# Fitting a small binder into the groove of limonene-1,2-epoxide hydrolase

The site on this target posed a mixed chemical problem. Its floor was greasy, lined with methionine, phenylalanine, isoleucine, valine and leucine side chains, while its rim carried both acidic and basic groups. A binder therefore had to offer nonpolar surface to the floor and, a few ångströms away, charges that matched the rim. The target was limonene-1,2-epoxide hydrolase, a bacterial enzyme that adds water to an epoxide ring. The binder was a 64-residue helical miniprotein.

Target sequence: MNNTTRALKFIEHWNNRDIDGIMDAMTDDCFYHNIPMDPQRGKEEIRPSLEAFIQMASNIEWIVHNIAENSDGIVLTERTDRFEINGQWMDILVMGVMEFKDGLICNWRDYFDMKAYEAETAKVLG

Starting binder sequence: MTPEEKKERKKKLIKLVRKTVEAEKKGASPEVLEKIKDEARKLAENKEDLDPQEIFLFAAILNA

Computed backbone of the complex, before any changes:
Amino acid sequence: MNNTTRALKFIEHWNNRDIDGIMDAMTDDCFYHNIPMDPQRGKEEIRPSLEAFIQMASNIEWIVHNIAENSDGIVLTERTDRFEINGQWMDILVMGVMEFKDGLICNWRDYFDMKAYEAETAKVLG
Amino acid sequence: MTPEEKKERKKKLIKLVRKTVEAEKKGASPEVLEKIKDEARKLAENKEDLDPQEIFLFAAILNA
């Protein structure tokens, strides 16, 4: 199984709101960085941060527009990450990078516009 | 608030989200959930404005 398929399965866990599937796809010491924010390391920090989005959202729809894998097995994605919160959709345009170790994500970085993120959260959190 | 103090507040909010999720899974009473929300409110009341990540963590706790 190539890392492109692993990345798409990871995104499917998000669409199914499957926090256990999301966490099981990562190494124990995984590095997670929403680039405009502070990085997080290890499942103890990462899990509650991801659970906050899953708890707030009634629906999640991560749409992959483009995906590529380089010769080192690093996966690049162009996505729209959608969360339905309080009856409204929060849409974030994201360029993501996933690095793998032994078939698990060991480094996950998401690049996005922080002003756009702030506007979307203000819209859905009121 | 110093950058170090903001990082500590964020860590505390992350722990409270975990506590909230676990309490909900166990069917905790509204009184137990409210105590967790009160802890989160104290973190926000006595500190400078929350950053965007903290805003979402705080909202998730209060929505429980």

Every structure and every binding outcome described here was computed, not measured at the bench.

Two binder helices faced the target in the starting model. Helix 1 ran along the rim, where its Lys10 formed a salt bridge with the target's Asp38, and its Ile14, Val17 and Arg18 lay against the target's Pro48. Helix 3 covered the floor: the binder's Phe56 reached the target's Phe53, Met56, Ile85 and Leu125, with Ala59, Ala60 and Asn63 further along. Each round below made one replacement in the running best. A replacement was kept only if the prediction improved, and otherwise the running best stayed as it was.

## The start of helix 3 and the middle of helix 1

Round 1 tested Pro52Ile, at the start of helix 3. The binder's Pro52 had rested against the target's Met114, Tyr117 and Glu118. Versus the running best, Pro52Ile was predicted to bind worse, so proline stayed. The modelled Ile52 still made good nonpolar contact, now with the target's Met37, Met114, Tyr117 and Thr121. Contacts alone did not explain the loss; one possibility is that proline's rigid ring suited the start of this helix.

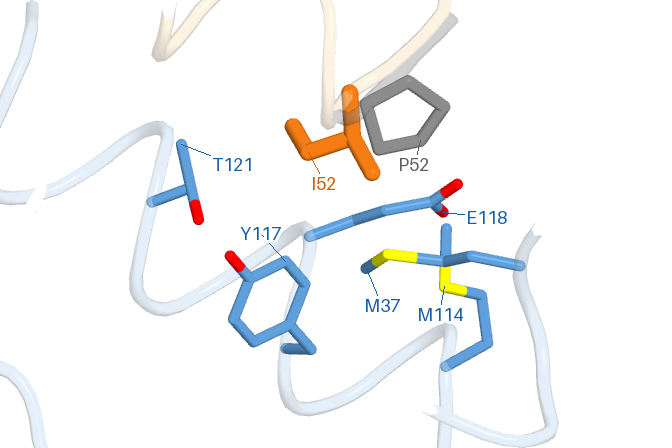
Close-up of Pro52Ile, with the old side chain in gray, the new one in orange, and the target's Met37, Met114, Tyr117, Glu118 and Thr121 in blue. These views use one predicted model apiece and draw its polar contacts as dashes; only those that persist from model to model count as bonds in the text.

Round 2 moved to helix 1 with Arg18Leu. The binder's Arg18 had lain along the target's Pro48. The predicted affinity of the Arg18Leu variant, set against the running best, came out far behind, and arginine was retained. The model could not settle on a trustworthy placement for this variant, so there were no new contacts to read. Leucine can pack on a proline but has no charge or polar group, and that loss may have mattered at the rim.

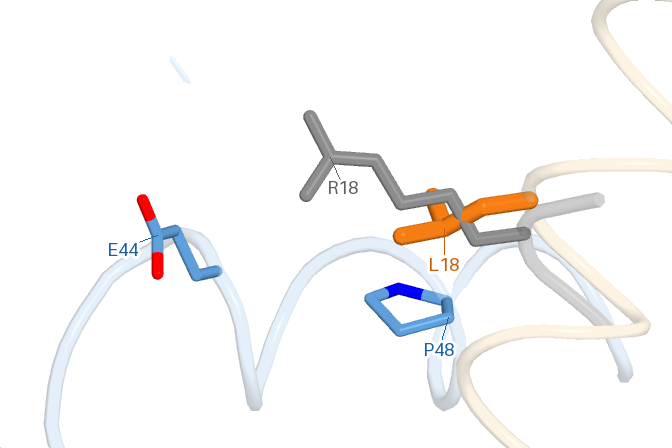
Close-up of Arg18Leu beside the target's Glu44 and Pro48.

Round 3 stayed on helix 1 and tested Val17Met. The binder's Val17 had touched the target's Pro48 and Ala52. The model said that Val17Met strengthened the interface with the target, and the variant became the running best. Met17 was listed against the same two residues, so the contacts did not show a new partner. The likeliest reason is size: methionine is longer and more flexible than valine, and offers more nonpolar surface.

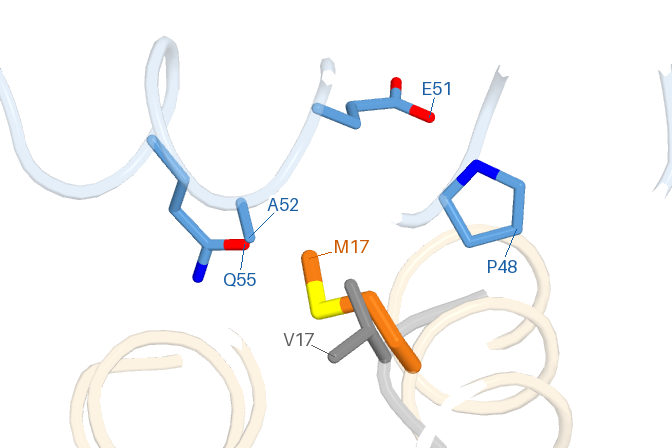
Close-up of Val17Met beside the target's Pro48, Glu51, Ala52 and Gln55.

## Along helix 3 and the far end of helix 1

Round 4 tested Ala60Trp, on helix 3. The binder's Ala60 had sat against the target's Ala52 and Met56, and its backbone had hydrogen-bonded to the target's Gln55. Versus the running best, Ala60Trp was predicted to bind far worse, so alanine stayed. Again no dependable bound arrangement emerged, and the contacts of Trp60 could not be described. The probable problem was bulk, since tryptophan is far larger than the alanine that had fitted closely there.

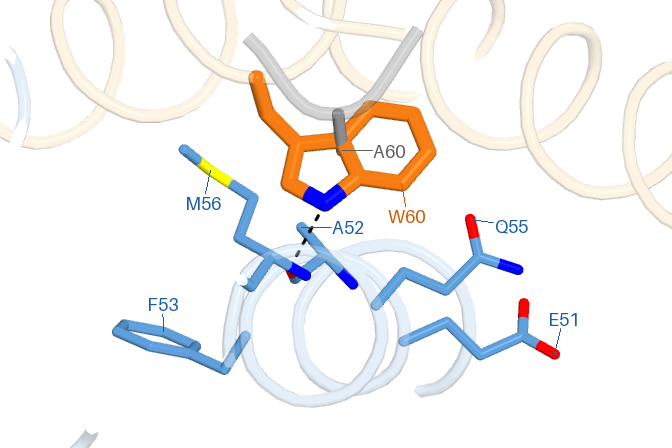
Close-up of Ala60Trp beside the target's Glu51, Ala52, Phe53, Gln55 and Met56.

Round 5 returned to the start of helix 3 with Pro52Glu. In the running best, the binder's Pro52 touched the target's Met37, Met114 and Tyr117. The predicted affinity of the Pro52Glu variant, set against the running best, came out behind, and proline was kept once more. Glu52 gained a hydrogen bond to the target's Thr121 and still touched Met114 and Tyr117, but it also lay close to the target's Glu118. Two negative charges repel, which probably outweighed the new hydrogen bond.

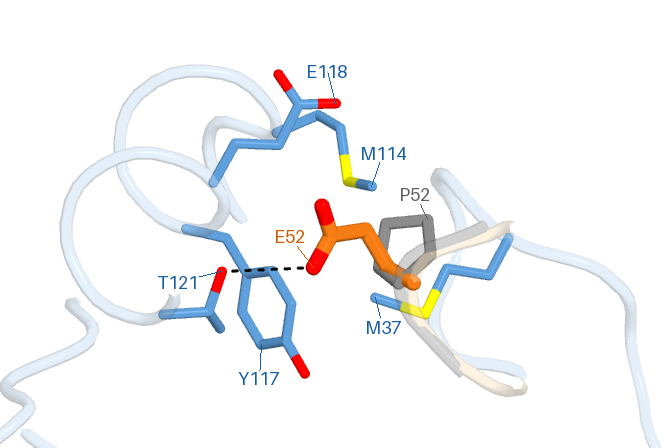
Close-up of Pro52Glu beside the target's Met37, Met114, Tyr117, Glu118 and Thr121.

Round 6 tested Glu24Asp, toward the far end of helix 1. The binder's Glu24 had made only slight contact with the target's Gln55. The model said that Glu24Asp left the interface with the target essentially intact; with no gain predicted, glutamate remained. The shorter Asp24 kept no lasting contact with the target. Since the old contact was so light, there was presumably little to lose.

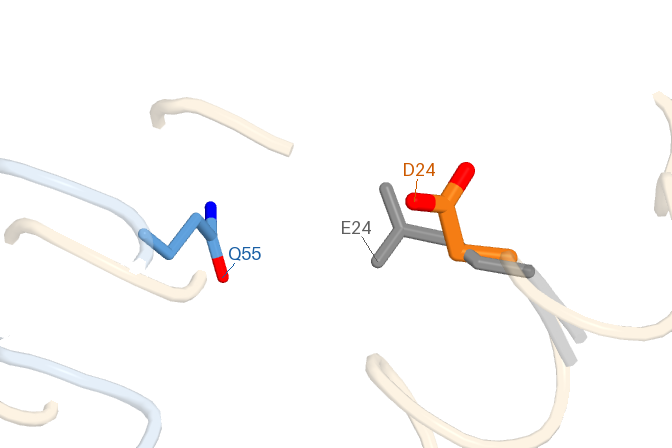
Close-up of Glu24Asp beside the target's Gln55.

Round 7 tested Leu57Tyr, on helix 3. The binder's Leu57 had brushed the target's Pro48, Ser49 and Ala52. Versus the running best, Leu57Tyr was predicted to bind far worse, so leucine stayed. Yet the modelled Tyr57 hydrogen-bonded to the target's Gln40 and rested against Ser49, which looks like a gain. The visible contacts therefore did not account for the result, though tyrosine's added size and polarity may have been costly in a place that had held a plain nonpolar side chain.

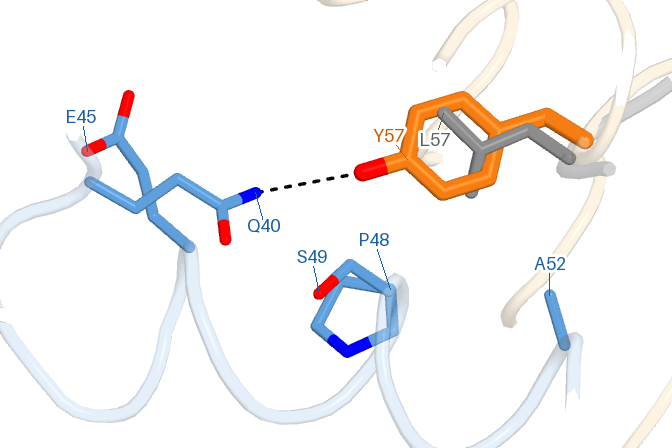
Close-up of Leu57Tyr beside the target's Gln40, Glu45, Pro48, Ser49 and Ala52.

Round 8 tried the same position with Leu57Asn, replacing the same light contacts with the target's Pro48, Ser49 and Ala52. The predicted affinity of the Leu57Asn variant, set against the running best, came out far behind, and leucine held its place. Asn57 grazed only Ser49 and Ala52. Asparagine is smaller than leucine and tyrosine is larger, so size alone could not explain both rounds. What the two shared was a polar group, which suggests that this position favored a purely nonpolar side chain.

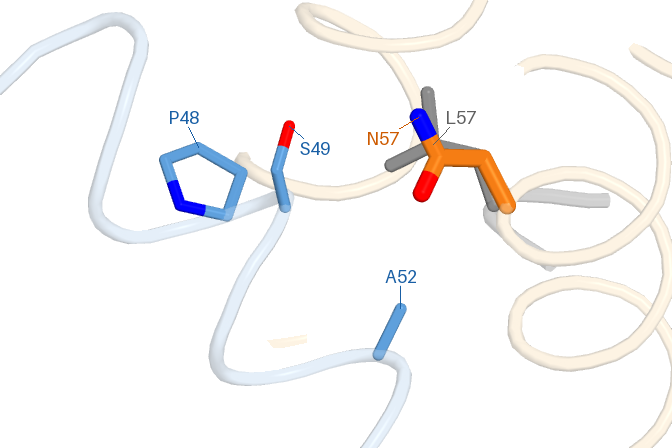
Close-up of Leu57Asn beside the target's Pro48, Ser49 and Ala52.

## The charged rim beside helix 1

Round 9 came back to position 18 with Arg18Tyr. In the running best, the binder's Arg18 formed a salt bridge with the target's Glu44. The model said that Arg18Tyr left the interface with the target about as strong as before, so arginine was not displaced. Tyr18 hydrogen-bonded to the backbone of Glu44 and packed against Glu44 and Pro48. Elsewhere, the binder's Leu57 gained contact with Pro48 while its Pro52 lost Tyr117. Tyrosine, unlike the leucine of round 2, kept a polar group for the rim, which may be why it was tolerated.

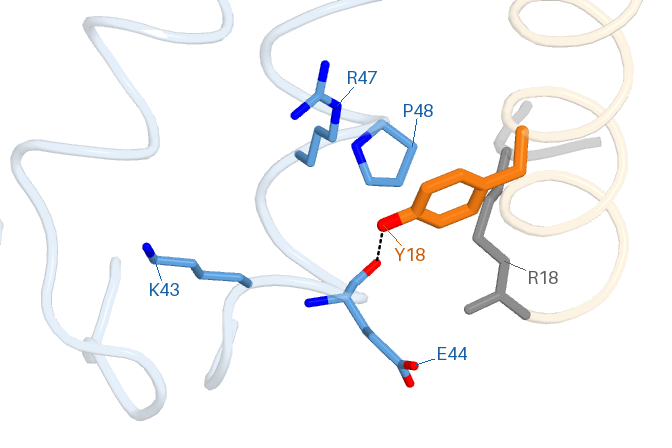
Close-up of Arg18Tyr beside the target's Lys43, Glu44, Arg47 and Pro48.

Round 10 tested Lys10His, near the start of helix 1. The binder's Lys10 had formed a salt bridge with the target's Asp38. Versus the running best, Lys10His was predicted to bind equally well, and lysine stayed. His10 lost the salt bridge and only skimmed the target's Gln40 and Glu45. At the same time, the binder's Gln53 gained contact with Asp38, and the binder's Asp51 no longer sat close to that like-charged residue. That relief from repulsion may have offset the lost salt bridge.

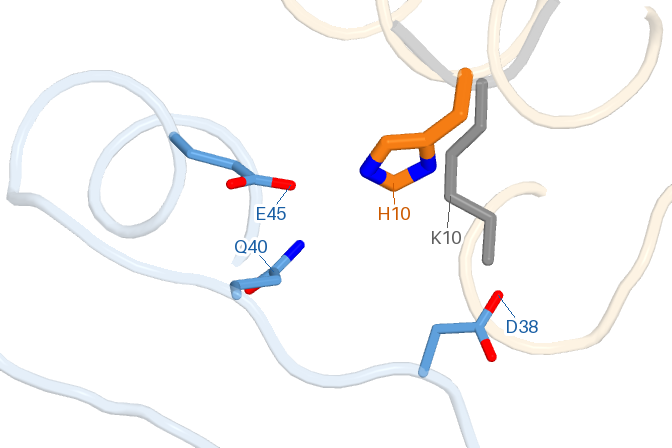
Close-up of Lys10His beside the target's Asp38, Gln40 and Glu45.

## The greasy floor and the tail of helix 3

Round 11 tested Phe56Trp, on the part of helix 3 that faced the floor. The binder's Phe56 had touched the target's Phe53, Met56, Ile85, Met90, Thr121 and Leu125. The predicted affinity of the Phe56Trp variant, set against the running best, came out ahead, and it became the new running best. Trp56 kept all those contacts, added Val124, and formed a hydrogen bond to the target's Tyr117, although the binder's Pro52 lost its own contact with Tyr117. Tryptophan's larger aromatic surface, together with its ability to hydrogen-bond, probably suited this mostly nonpolar pocket.

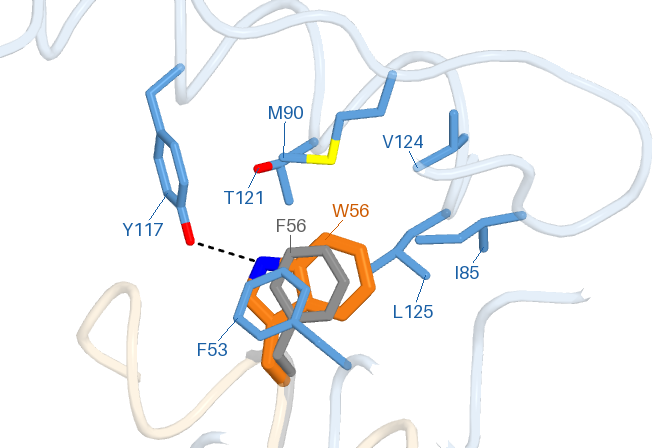
Close-up of Phe56Trp beside the target's Phe53, Ile85, Met90, Tyr117, Thr121, Val124 and Leu125.

Round 12 tested a smaller change at position 60, Ala60Thr. The binder's Ala60 still sat against the target's Ala52 and Met56, with its backbone hydrogen-bonded to Gln55. The model said that Ala60Thr greatly weakened the interface with the target, so alanine stayed. As with tryptophan, the prediction gave no binding arrangement firm enough to interpret. Both replacements were bulkier than alanine, which points to tight space here.

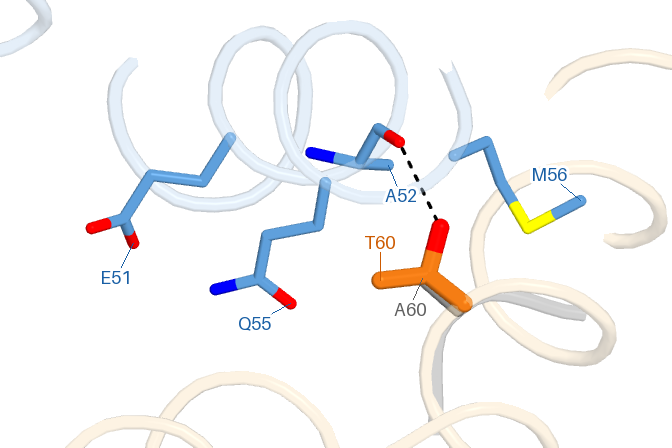
Close-up of Ala60Thr beside the target's Glu51, Ala52, Gln55 and Met56.

Round 13 tested Asn63Thr, near the end of helix 3. The binder's Asn63 had rested on the target's Met56. Versus the running best, Asn63Thr was predicted to bind about equally well, and asparagine stayed. Thr63 touched the same methionine. Both side chains are modest in size and polar, so the swap probably changed little.

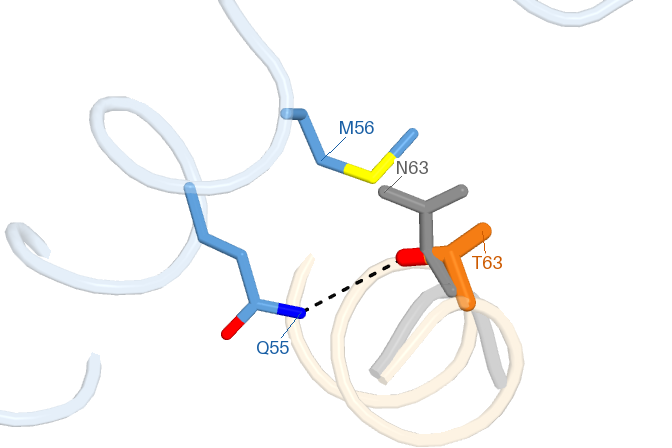
Close-up of Asn63Thr beside the target's Gln55 and Met56.

Round 14 tested Ala64Gly, at the binder's last residue. Ala64 had made only a faint contact with the target's Gln55. The predicted affinity of the Ala64Gly variant, set against the running best, came out even, and alanine was left in place. Gly64 made the same faint contact. Only a methyl group had been removed, at the edge of the interface, so a small effect was reasonable.

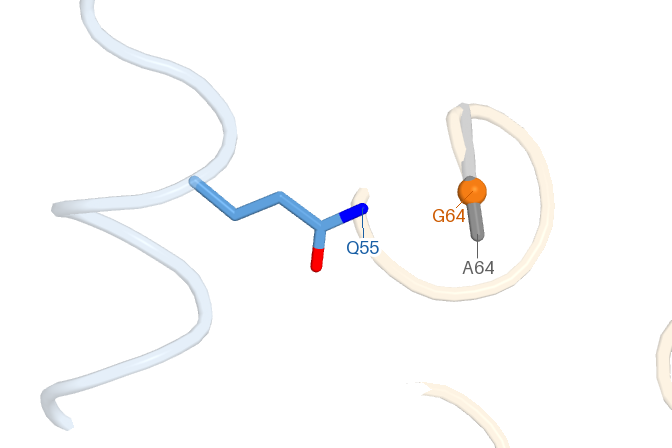
Close-up of Ala64Gly beside the target's Gln55.

## Helix 1 again, and positions around the binder

Round 15 tested Ile14Lys, on helix 1. The binder's Ile14 had packed against the target's Pro48. The model said that Ile14Lys strengthened the interface with the target, and this variant became the running best. Lys14 still touched Pro48, but it also formed a salt bridge with the target's Glu45, and hydrogen bonds to that residue's backbone and to Gln40. Nearby, the binder's Met17 gained contact with Gln55, while its Arg18 packed on Arg47 despite their like charges. The opposite charges of Lys14 and Glu45 offer the plainest explanation.

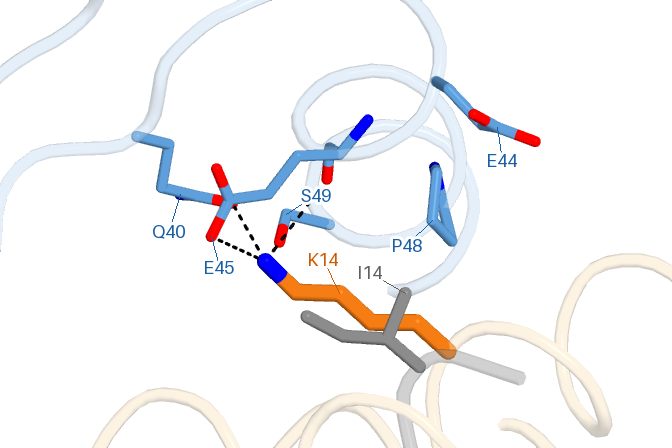
Close-up of Ile14Lys beside the target's Gln40, Glu44, Glu45, Pro48 and Ser49.

Round 16 tested Glu45Pro in a binder loop; this was the binder's own Glu45, not the target's. It had made no lasting contact with the target. Versus the running best, Glu45Pro was predicted to bind equally well, and glutamate stayed. Pro45 made no lasting contact either, consistent with a position remote from the interface.

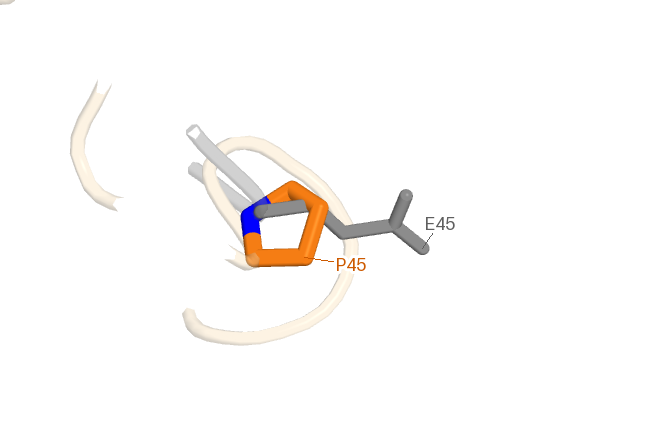
Close-up of Glu45Pro in the binder, with no target residue near enough to be drawn.

Round 17 tested Lys12Gln, on helix 1. The binder's Lys12 had no steady partner on the target. The predicted affinity of the Lys12Gln variant, set against the running best, came out even, so lysine stayed. Gln12 found no partner either, and removing a charge that met nothing on the target probably cost little.

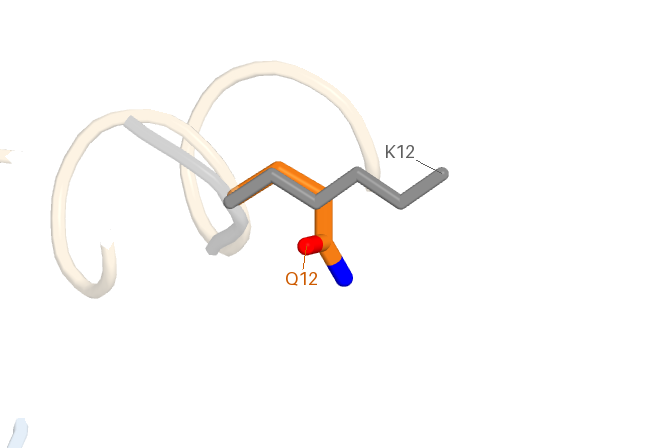
Close-up of Lys12Gln in the binder, with no target residue near enough to be drawn.

Round 18 tested Leu62Ile, on helix 3. The binder's Leu62 had not held any contact with the target. The model said that Leu62Ile left the interface with the target intact, and leucine was kept. Ile62 also stayed clear of the target. The two side chains are nonpolar and alike in size, so little change was to be expected.

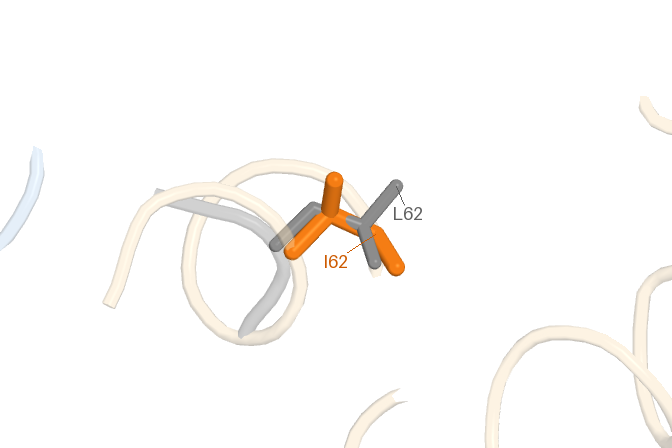
Close-up of Leu62Ile in the binder, with no target residue near enough to be drawn.

Round 19 returned to position 10 with Lys10Arg. The binder's Lys10 again formed a salt bridge with the target's Asp38. Versus the running best, Lys10Arg was predicted to bind about equally well, and lysine stayed. Arg10 kept the salt bridge and packed on Asp38 as well. The binder's Gln53 shifted its contact from Met37 to Gln40, and its Asp51 was no longer close to Asp38. Both side chains carry a positive charge, which probably explains the even result.

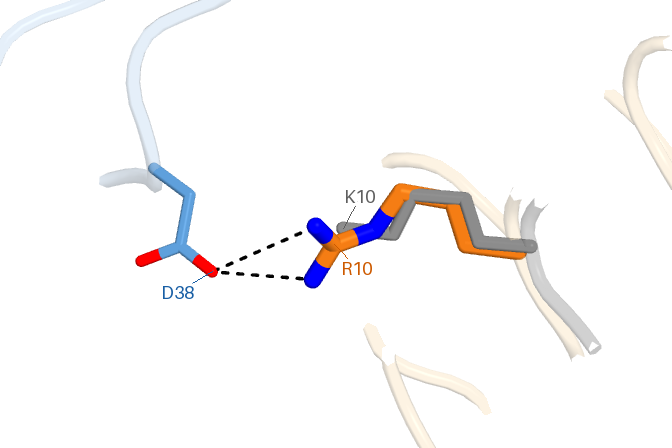
Close-up of Lys10Arg beside the target's Asp38.

## The finished interface

The overall best was the variant from round 15, which carried Ile14Lys/Val17Met/Phe56Trp. It was predicted to bind far better than the starting design, and its modelled interface was a confident one.

Final binder sequence: MTPEEKKERKKKLKKLMRKTVEAEKKGASPEVLEKIKDEARKLAENKEDLDPQEIWLFAAILNA

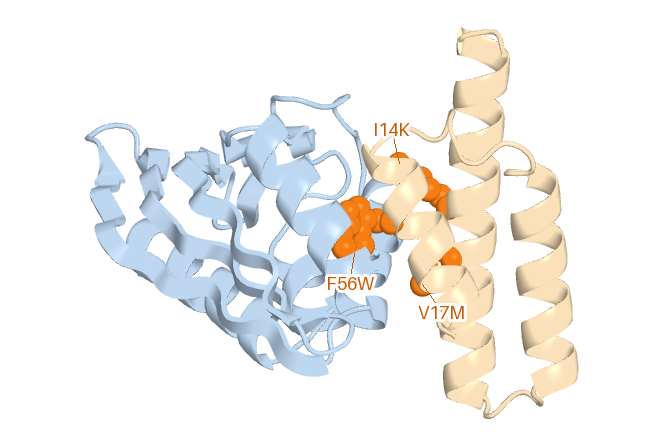
The whole final complex, with the target in pale blue, the binder in pale orange, and the side chains that differ from the start as orange spheres.

What this target wanted from a binder, as far as the predictions went, was a large aromatic side chain over the floor and well-matched charges at the rim. Position 56 carried the floor: the predictions favored tryptophan over phenylalanine, in contact with the target's Phe53, Met56, Ile85, Met90, Val124 and Leu125. Position 60, beside it, called for a small residue; alanine was favored, and both bulkier replacements were predicted to be far worse. Position 57 favored leucine over either polar alternative, though its contacts did not fully show why. Position 52 favored proline over isoleucine and glutamate, and a negative charge there risked repulsion from the target's Glu118.

On helix 1, position 14 favored lysine, which could pair with the target's Glu45, and position 17 favored the longer methionine over valine. Position 18 accepted arginine or tyrosine but not leucine, so a side chain with some polar character seems the safer choice. Position 10 was more forgiving: lysine, arginine and histidine were predicted to be about equal, so the salt bridge to Asp38 appeared helpful at most, not essential. The single replacements tried at positions 12, 24, 45, 62, 63 and 64 changed little, which makes those positions less promising places to look for affinity. The predictions thus favored filling the floor without crowding position 60, and placing positive charge where the rim was acidic.